# Substitutions in a minibinder against Campylobacterales thiol peroxidase

Thiol peroxidase target: MPTFKGTQVKLYGKSLDVGQDAPIITLVANDLSEKTVGGSNGSYQVISVMPSIDTGVCQVQTRVFNEKASKLANTKVYSISVDLPFALGRFCGSDGINDMIVLSDFRDKLFGKIYGLLLQDGPLQGLLTRAVIVVNPEGKIVYQEICDEITNEPDYSKALATIK

Starting minibinder: NNYHRMSPGEQAAYRREVRRILNPIMLRLLDIRDRLGDRDPRGAAIAEALRQIAEKMAHRAGEVDIPALRRFLAFLRRQ

This is the structural model for those sequences.
């Protein structure tokens, strides 16, 4: 169980396993179009998960992966939160995020439920926990980090080291 | 079905329709699972169904019979 400011919080269901097929989930982009994460799309997928794009640690996480993803061959980078698409649009415009696909799980939270990343209690209930998932070009999960403390940054170097 | 004879655009539209039907199926399966006790054998059946959905969506969307999926969704909604 992760913590929020040292207090344990519950996640919905169970997290997925490294080595399993990454479920394909449809999410909503800032322009209200539908995009998918998971499955095989011929590239690595860096799936950056956070409580909200509107917080400082989430913005750092997003900027780090956006900058580093532009340097990786055959890699797509996704940011997932439950923020409304309109909030995602404001963040992308103001922060110059150009190399990353920013997506919302707001409609039915199916990503959070299937991936076991939806917070069930505490002050962040209904948001996603902080996590990083890497999916290989064949659609298998090769890295998963669920941050032990939601306010801490993930290990960016360890996640990116799984990409070859 | 004629998936392999479809154009790339038709295949993409077919995969989108499969996903549109599978999303409420997954949500319904999760809702049913949430009502089960920890030892209910239907929990394992739901976990297996969710694994099969992930595999089919990842590798075999063209093998999916859309009318059968719709009937399964209707069945799940009665549960």

All structures and binding outcomes described here were computed predictions, not measurements.

## N23S

In terms of predicted binding, N23S was a step backward from the parent sequence, meaning the best design so far. On the binder's first helix, N23 had rested against target L110. The shorter serine hardly reached it, which probably explains the loss.

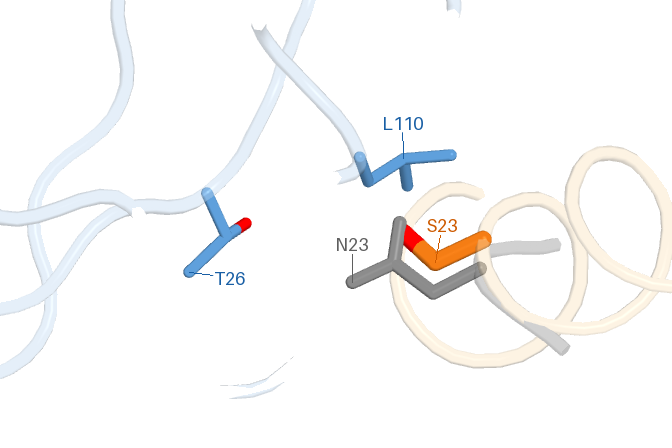
N23S near target T26 and L110, with the old side chain gray, the new one orange and target residues blue. Here and below, any dashes link polar atoms that lie close in one sampled model; the discussion ignores those that don't recur across predictions.

## L27M

Carrying L27M, the modelled complex appeared far less stable than with the parent sequence. Binder L27, on the first helix, had packed against target D108 and L110, whereas the variant could not be placed reliably. Both side chains are hydrophobic, so leucine's branched shape may have mattered.

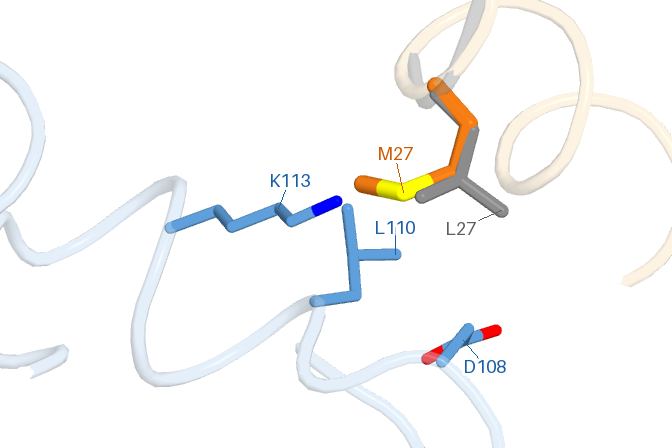
L27M laid onto the parent pose, with target D108, L110 and K113.

## R19Y

For R19Y, the prediction was much better binding, and this variant became the parent sequence. On the first helix, arginine had touched only target T36. Tyrosine kept that contact and added target I24, a plausible partner for an aromatic ring. Binder N23 also gained a hydrogen bond to the backbone of target T26, although binder H59 lost its bond to target D21 and binder E55 came near that like-charged aspartate.

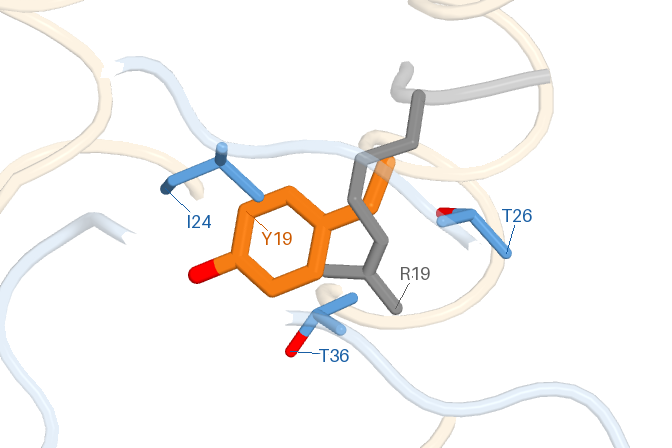
R19Y with target I24, T26 and T36.

## L27I, L50A and H59Y

In terms of predicted binding, L27I, L50A and H59Y together were a large step backward. Binder L27 had contacted target D108 and L110, while second-helix L50 and H59 had met target I114 and E138, respectively. No dependable binding arrangement emerged, and no single substitution could be blamed.

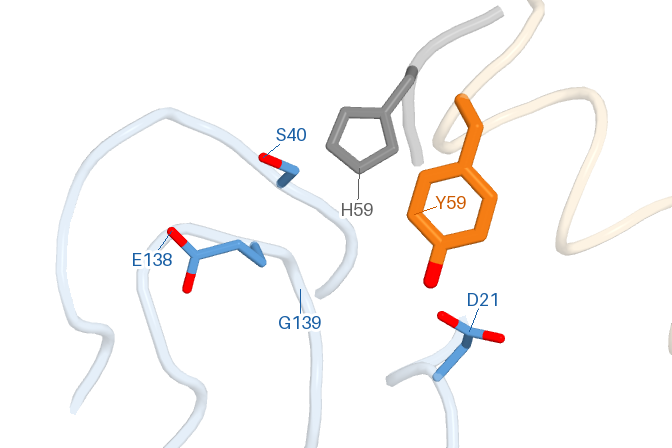
H59Y laid onto the parent pose, with target D21, S40, E138 and G139.

## D34I

With D34I, the modelled complex looked much less stable. First-helix D34 had both touched and hydrogen-bonded to target Y12. Isoleucine lay against target Y12 and G13, but its side chain could not form that bond, and binder Y19 lost contact with target T36.

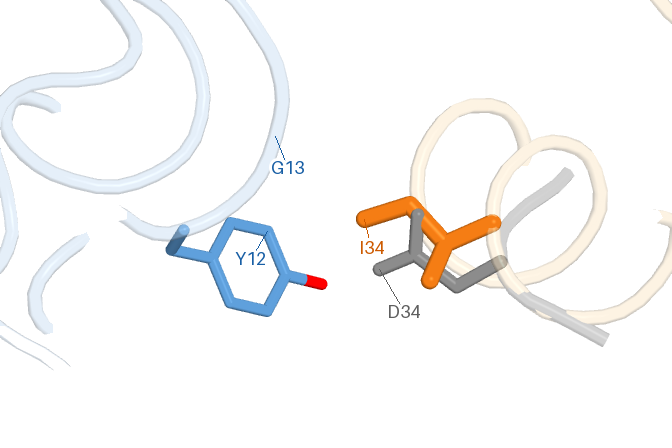
D34I with target Y12 and G13, the old binder laid onto the new pose.

## D34L

For D34L, the computed call was far worse. Leucine likewise touched target Y12 and G13 without the hydrogen bond, while binder M26 lost target I25 and L110. The two variants at position 34 suggested that hydrophobic contact could not replace the polar link to the target tyrosine.

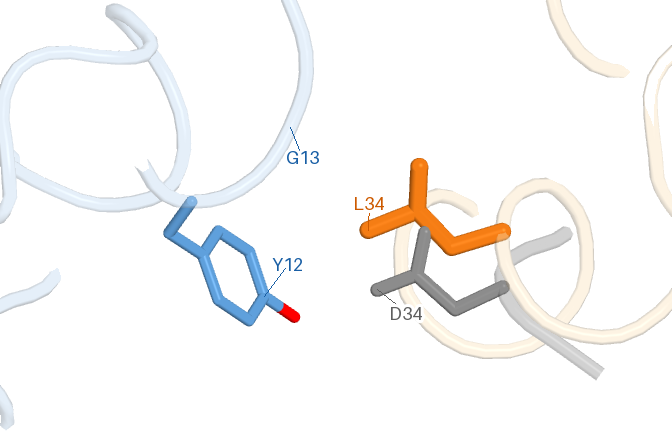
D34L with target Y12 and G13, the old binder laid onto the new pose.

## M26R

M26R was a major setback for predicted binding, leaving the binder's placement uncertain. On the first helix, methionine had nestled among target I25, L110 and I114. In this parent sequence, that hydrophobic patch may have had no good way to accommodate a charge.

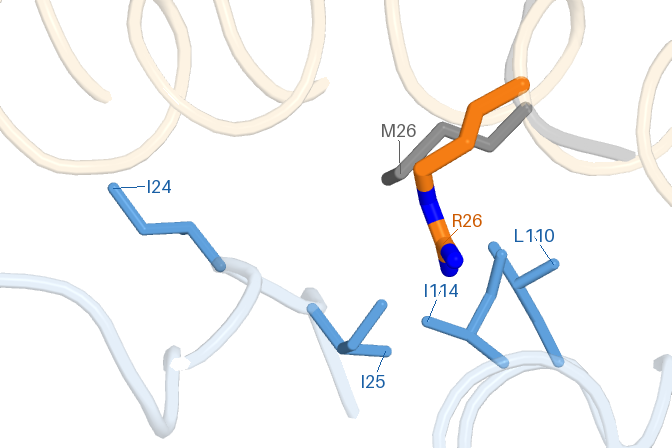
M26R laid onto the parent pose, with target I24, I25, L110 and I114.

## L30G

Carrying L30G, the predicted complex appeared less stable. First-helix L30 had leaned on target K113 and I114, whereas glycine offered only a backbone hydrogen bond to target Y12. The missing side chain, and perhaps glycine's tendency to loosen helices, apparently outweighed this bond and new ones from binder N23.

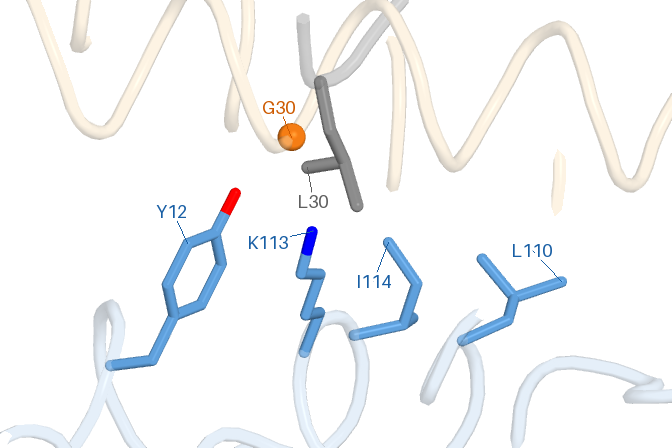
L30G with target Y12, L110, K113 and I114.

## M26R, R51I and H59N

For M26R, R51I and H59N together, the computed call was better, and all three entered the parent sequence. The binder shifted on the target. Its R26 gave up methionine's contacts with target I25 and I114, kept L110, and hydrogen-bonded to the backbone of target I24. On the second helix, I51 grazed target I114 where arginine had made no lasting contact, and N59 bonded to target D21 where histidine had touched E138.

Since M26R alone had fared so poorly, its companions may have allowed a pose in which arginine found a polar partner. Their separate contributions remained unknown.

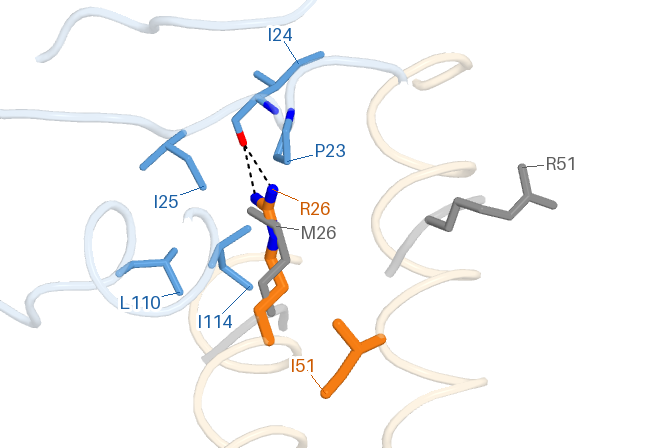
M26R and R51I with target P23, I24, I25, L110 and I114.

## R33H

In terms of predicted binding, R33H fell far behind the new parent sequence. First-helix R33 had hydrogen-bonded to target Y12, and the variant had no trustworthy pose. Histidine may have been too short to preserve that link.

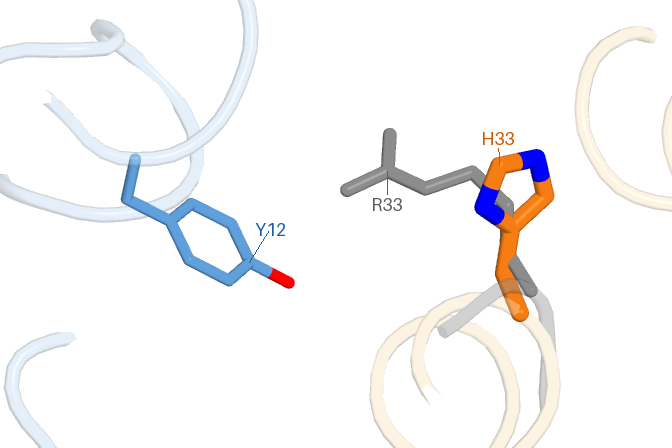
R33H laid onto the parent pose, with target Y12.

## L30Y, A58V and N59L

Carrying L30Y, A58V and N59L, the modelled complex appeared less stable. Of leucine's target partners Y12, K113 and I114, binder Y30 kept only I114. On the second helix, V58 merely brushed target I24 and T26 where alanine had packed against I24, and L59 traded the bond to target D21 for contact with I24. Binder R33 and D34 both lost their bonds to target Y12, a likely cost that could not be traced to one substitution.

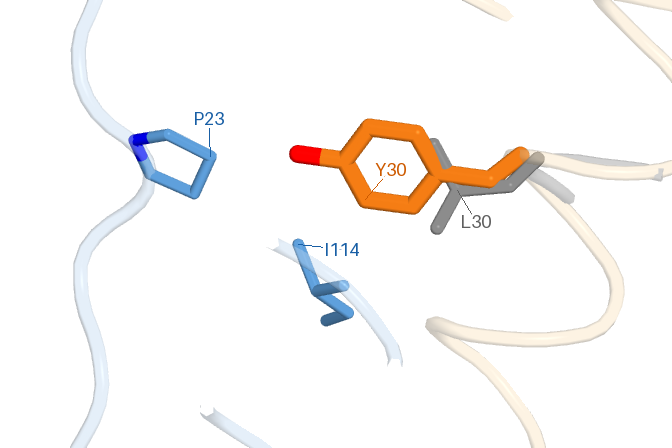
L30Y with target P23 and I114, the old binder laid onto the new pose.

## L27F

For L27F, the prediction was far worse binding. Phenylalanine stayed against target D108 but lost L110, and binder L30 lost target Y12. The ring was probably too bulky to sit where leucine had.

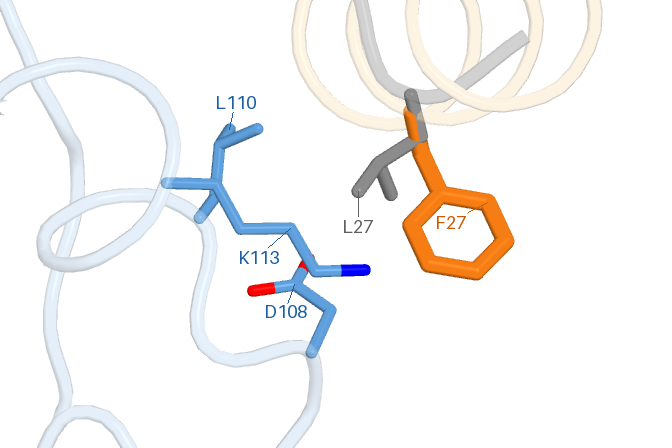
L27F with target D108, L110 and K113.

## E55I

In terms of predicted binding, E55I was an improvement, and it was carried forward. On the second helix, glutamate had only skimmed target P23, I24 and I114. Isoleucine settled against P23 and I114, a nonpolar surface that plausibly suited it better than a charge. Binder N23 exchanged contact with target L110 for a hydrogen bond to D108, and binder N59 gained a bond to the backbone of target A22 while losing the one to D21.

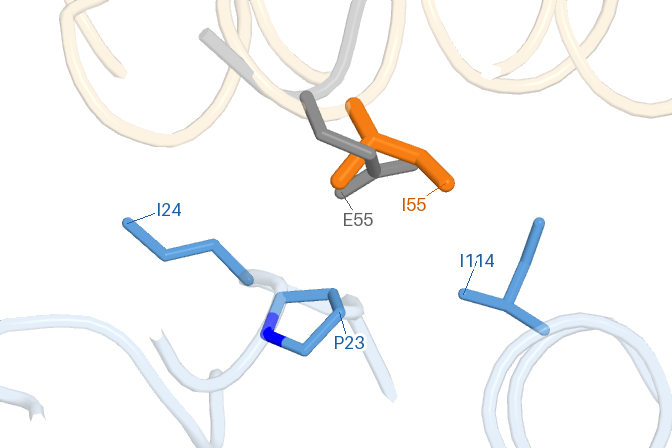
E55I with target P23, I24 and I114.

## Y19D, L27A and A58P

With Y19D, L27A and A58P, the modelled complex looked far less stable, and its geometry was unreliable. Binder Y19 had covered target I24 and T36, binder L27 had met target D108 and L110, and binder A58 had lightly touched target I24. Removing two packing side chains and putting proline in a helix could each have hurt, but their effects were not separated.

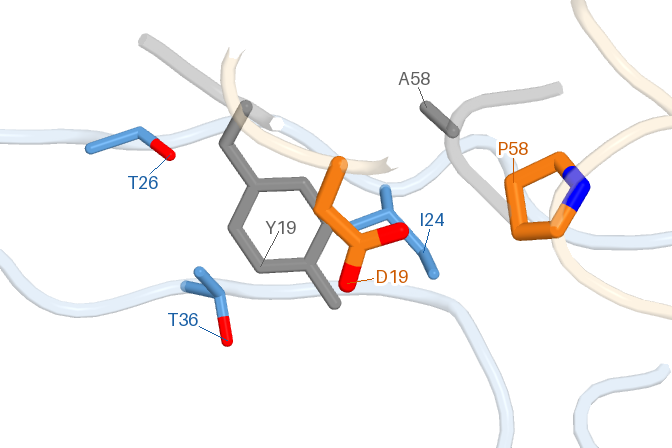
Y19D and A58P with target I24, T26 and T36.

## I55M

For I55M, the computed call was worse. Methionine touched the same target residues, P23 and I114, so its own contacts did not explain the result. The cost may have been indirect, as binder N23 lost its bond to target D108 and binder N59 its bond to the backbone of target A22.

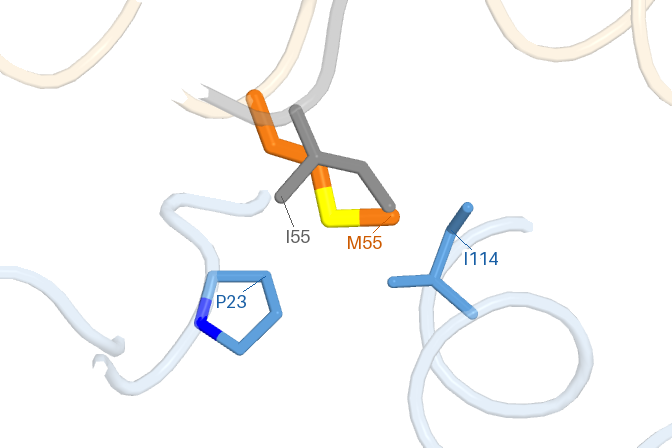
I55M with target P23 and I114.

## A58I

A58I was a large step backward in predicted binding. Isoleucine made fuller contact with target I24 than alanine had, but binder Y19, N23 and R26 lost their respective contacts with target T36, D108 and L110. Extra bulk on the second helix may have pushed the first out of position.

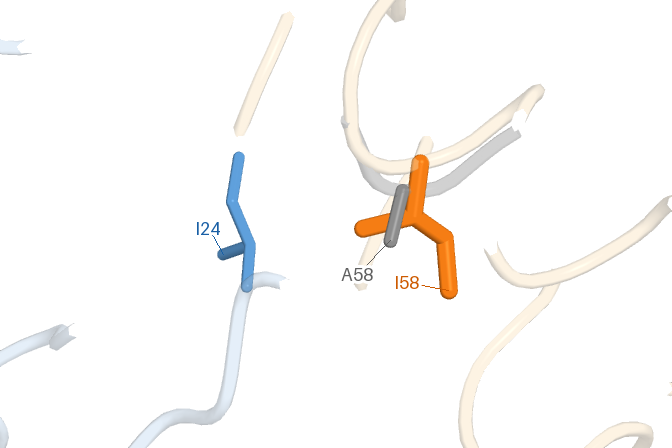
A58I with target I24.

## Y19H

Carrying Y19H, the predicted complex appeared about as stable as with the parent sequence, which was retained. Histidine kept the contact with target I24 but lost T36, suggesting that a ring against I24 was the more useful part of tyrosine's contribution.

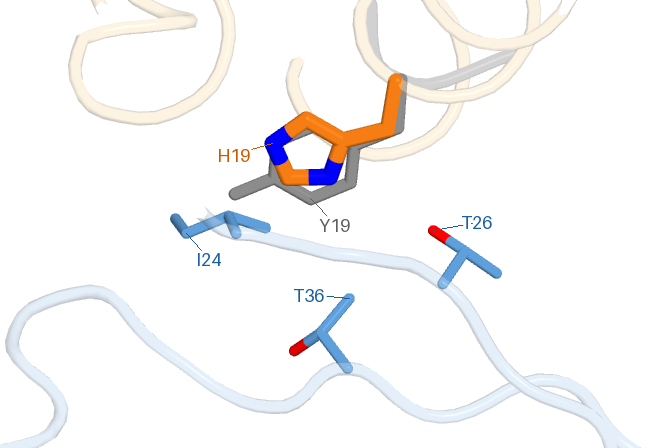
Y19H with target I24, T26 and T36.

## L27R

For L27R, the prediction was worse binding. Arginine formed a salt bridge with target D108 in place of leucine's packing against D108 and L110. Binder N23 lost its own bond to that aspartate, and binder L30 lost target Y12 and I114. The charge pair apparently did not repay those losses.

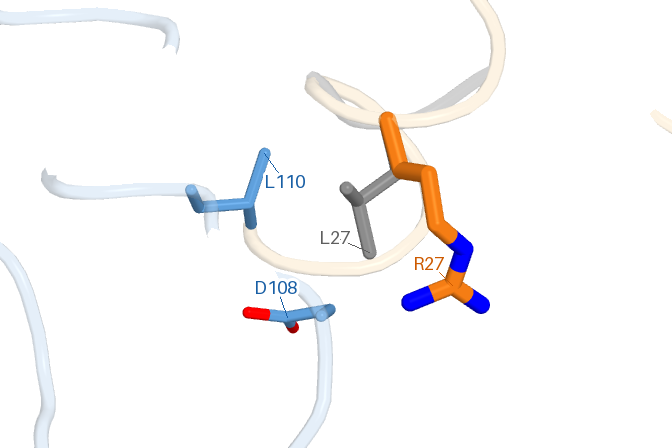
L27R with target D108 and L110.

## The final design

The best design carried R19Y, M26R, R51I, E55I and H59N, and was predicted to bind far better than the starting sequence, with a confidently modelled interface.

Final minibinder: NNYHRMSPGEQAAYRREVYRILNPIRLRLLDIRDRLGDRDPRGAAIAEALIQIAIKMANRAGEVDIPALRRFLAFLRRQ

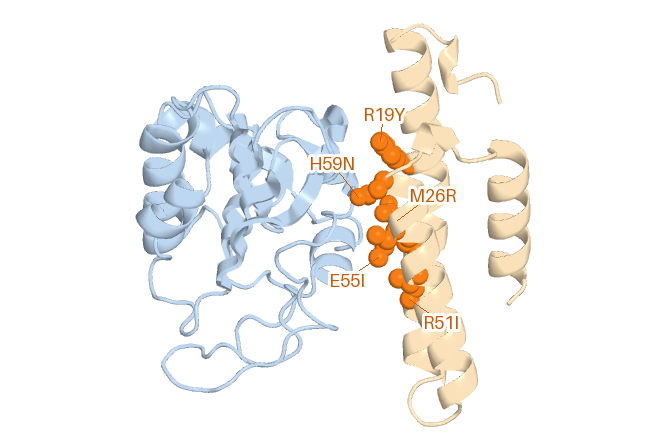
The whole final complex, with the target pale blue, the binder pale orange and side chains that differ from the start as orange spheres.

## What this target wants from a binder

The predictions favored well-fitted side chains over the target's nonpolar surface: a ring at binder position 19 against target I24, leucine at 27 against target D108 and L110, leucine at 30 against target Y12, K113 and I114, and isoleucine at 55 against target P23 and I114.

They also favored hydrogen bonds around that packing. Binder R33 and D34 held target Y12, binder N23 reached target D108, and binder R26 and N59 engaged the target backbone at I24, with N59 also reaching A22. Arginine at 26 was favored only when introduced with I51 and N59.

The predictions argued against replacing binder L27, even with another hydrophobic residue, and against shortening positions 23, 30 or 33, making 34 hydrophobic, using methionine at 55 or enlarging A58. A new local contact often failed to help when it cost established ones elsewhere.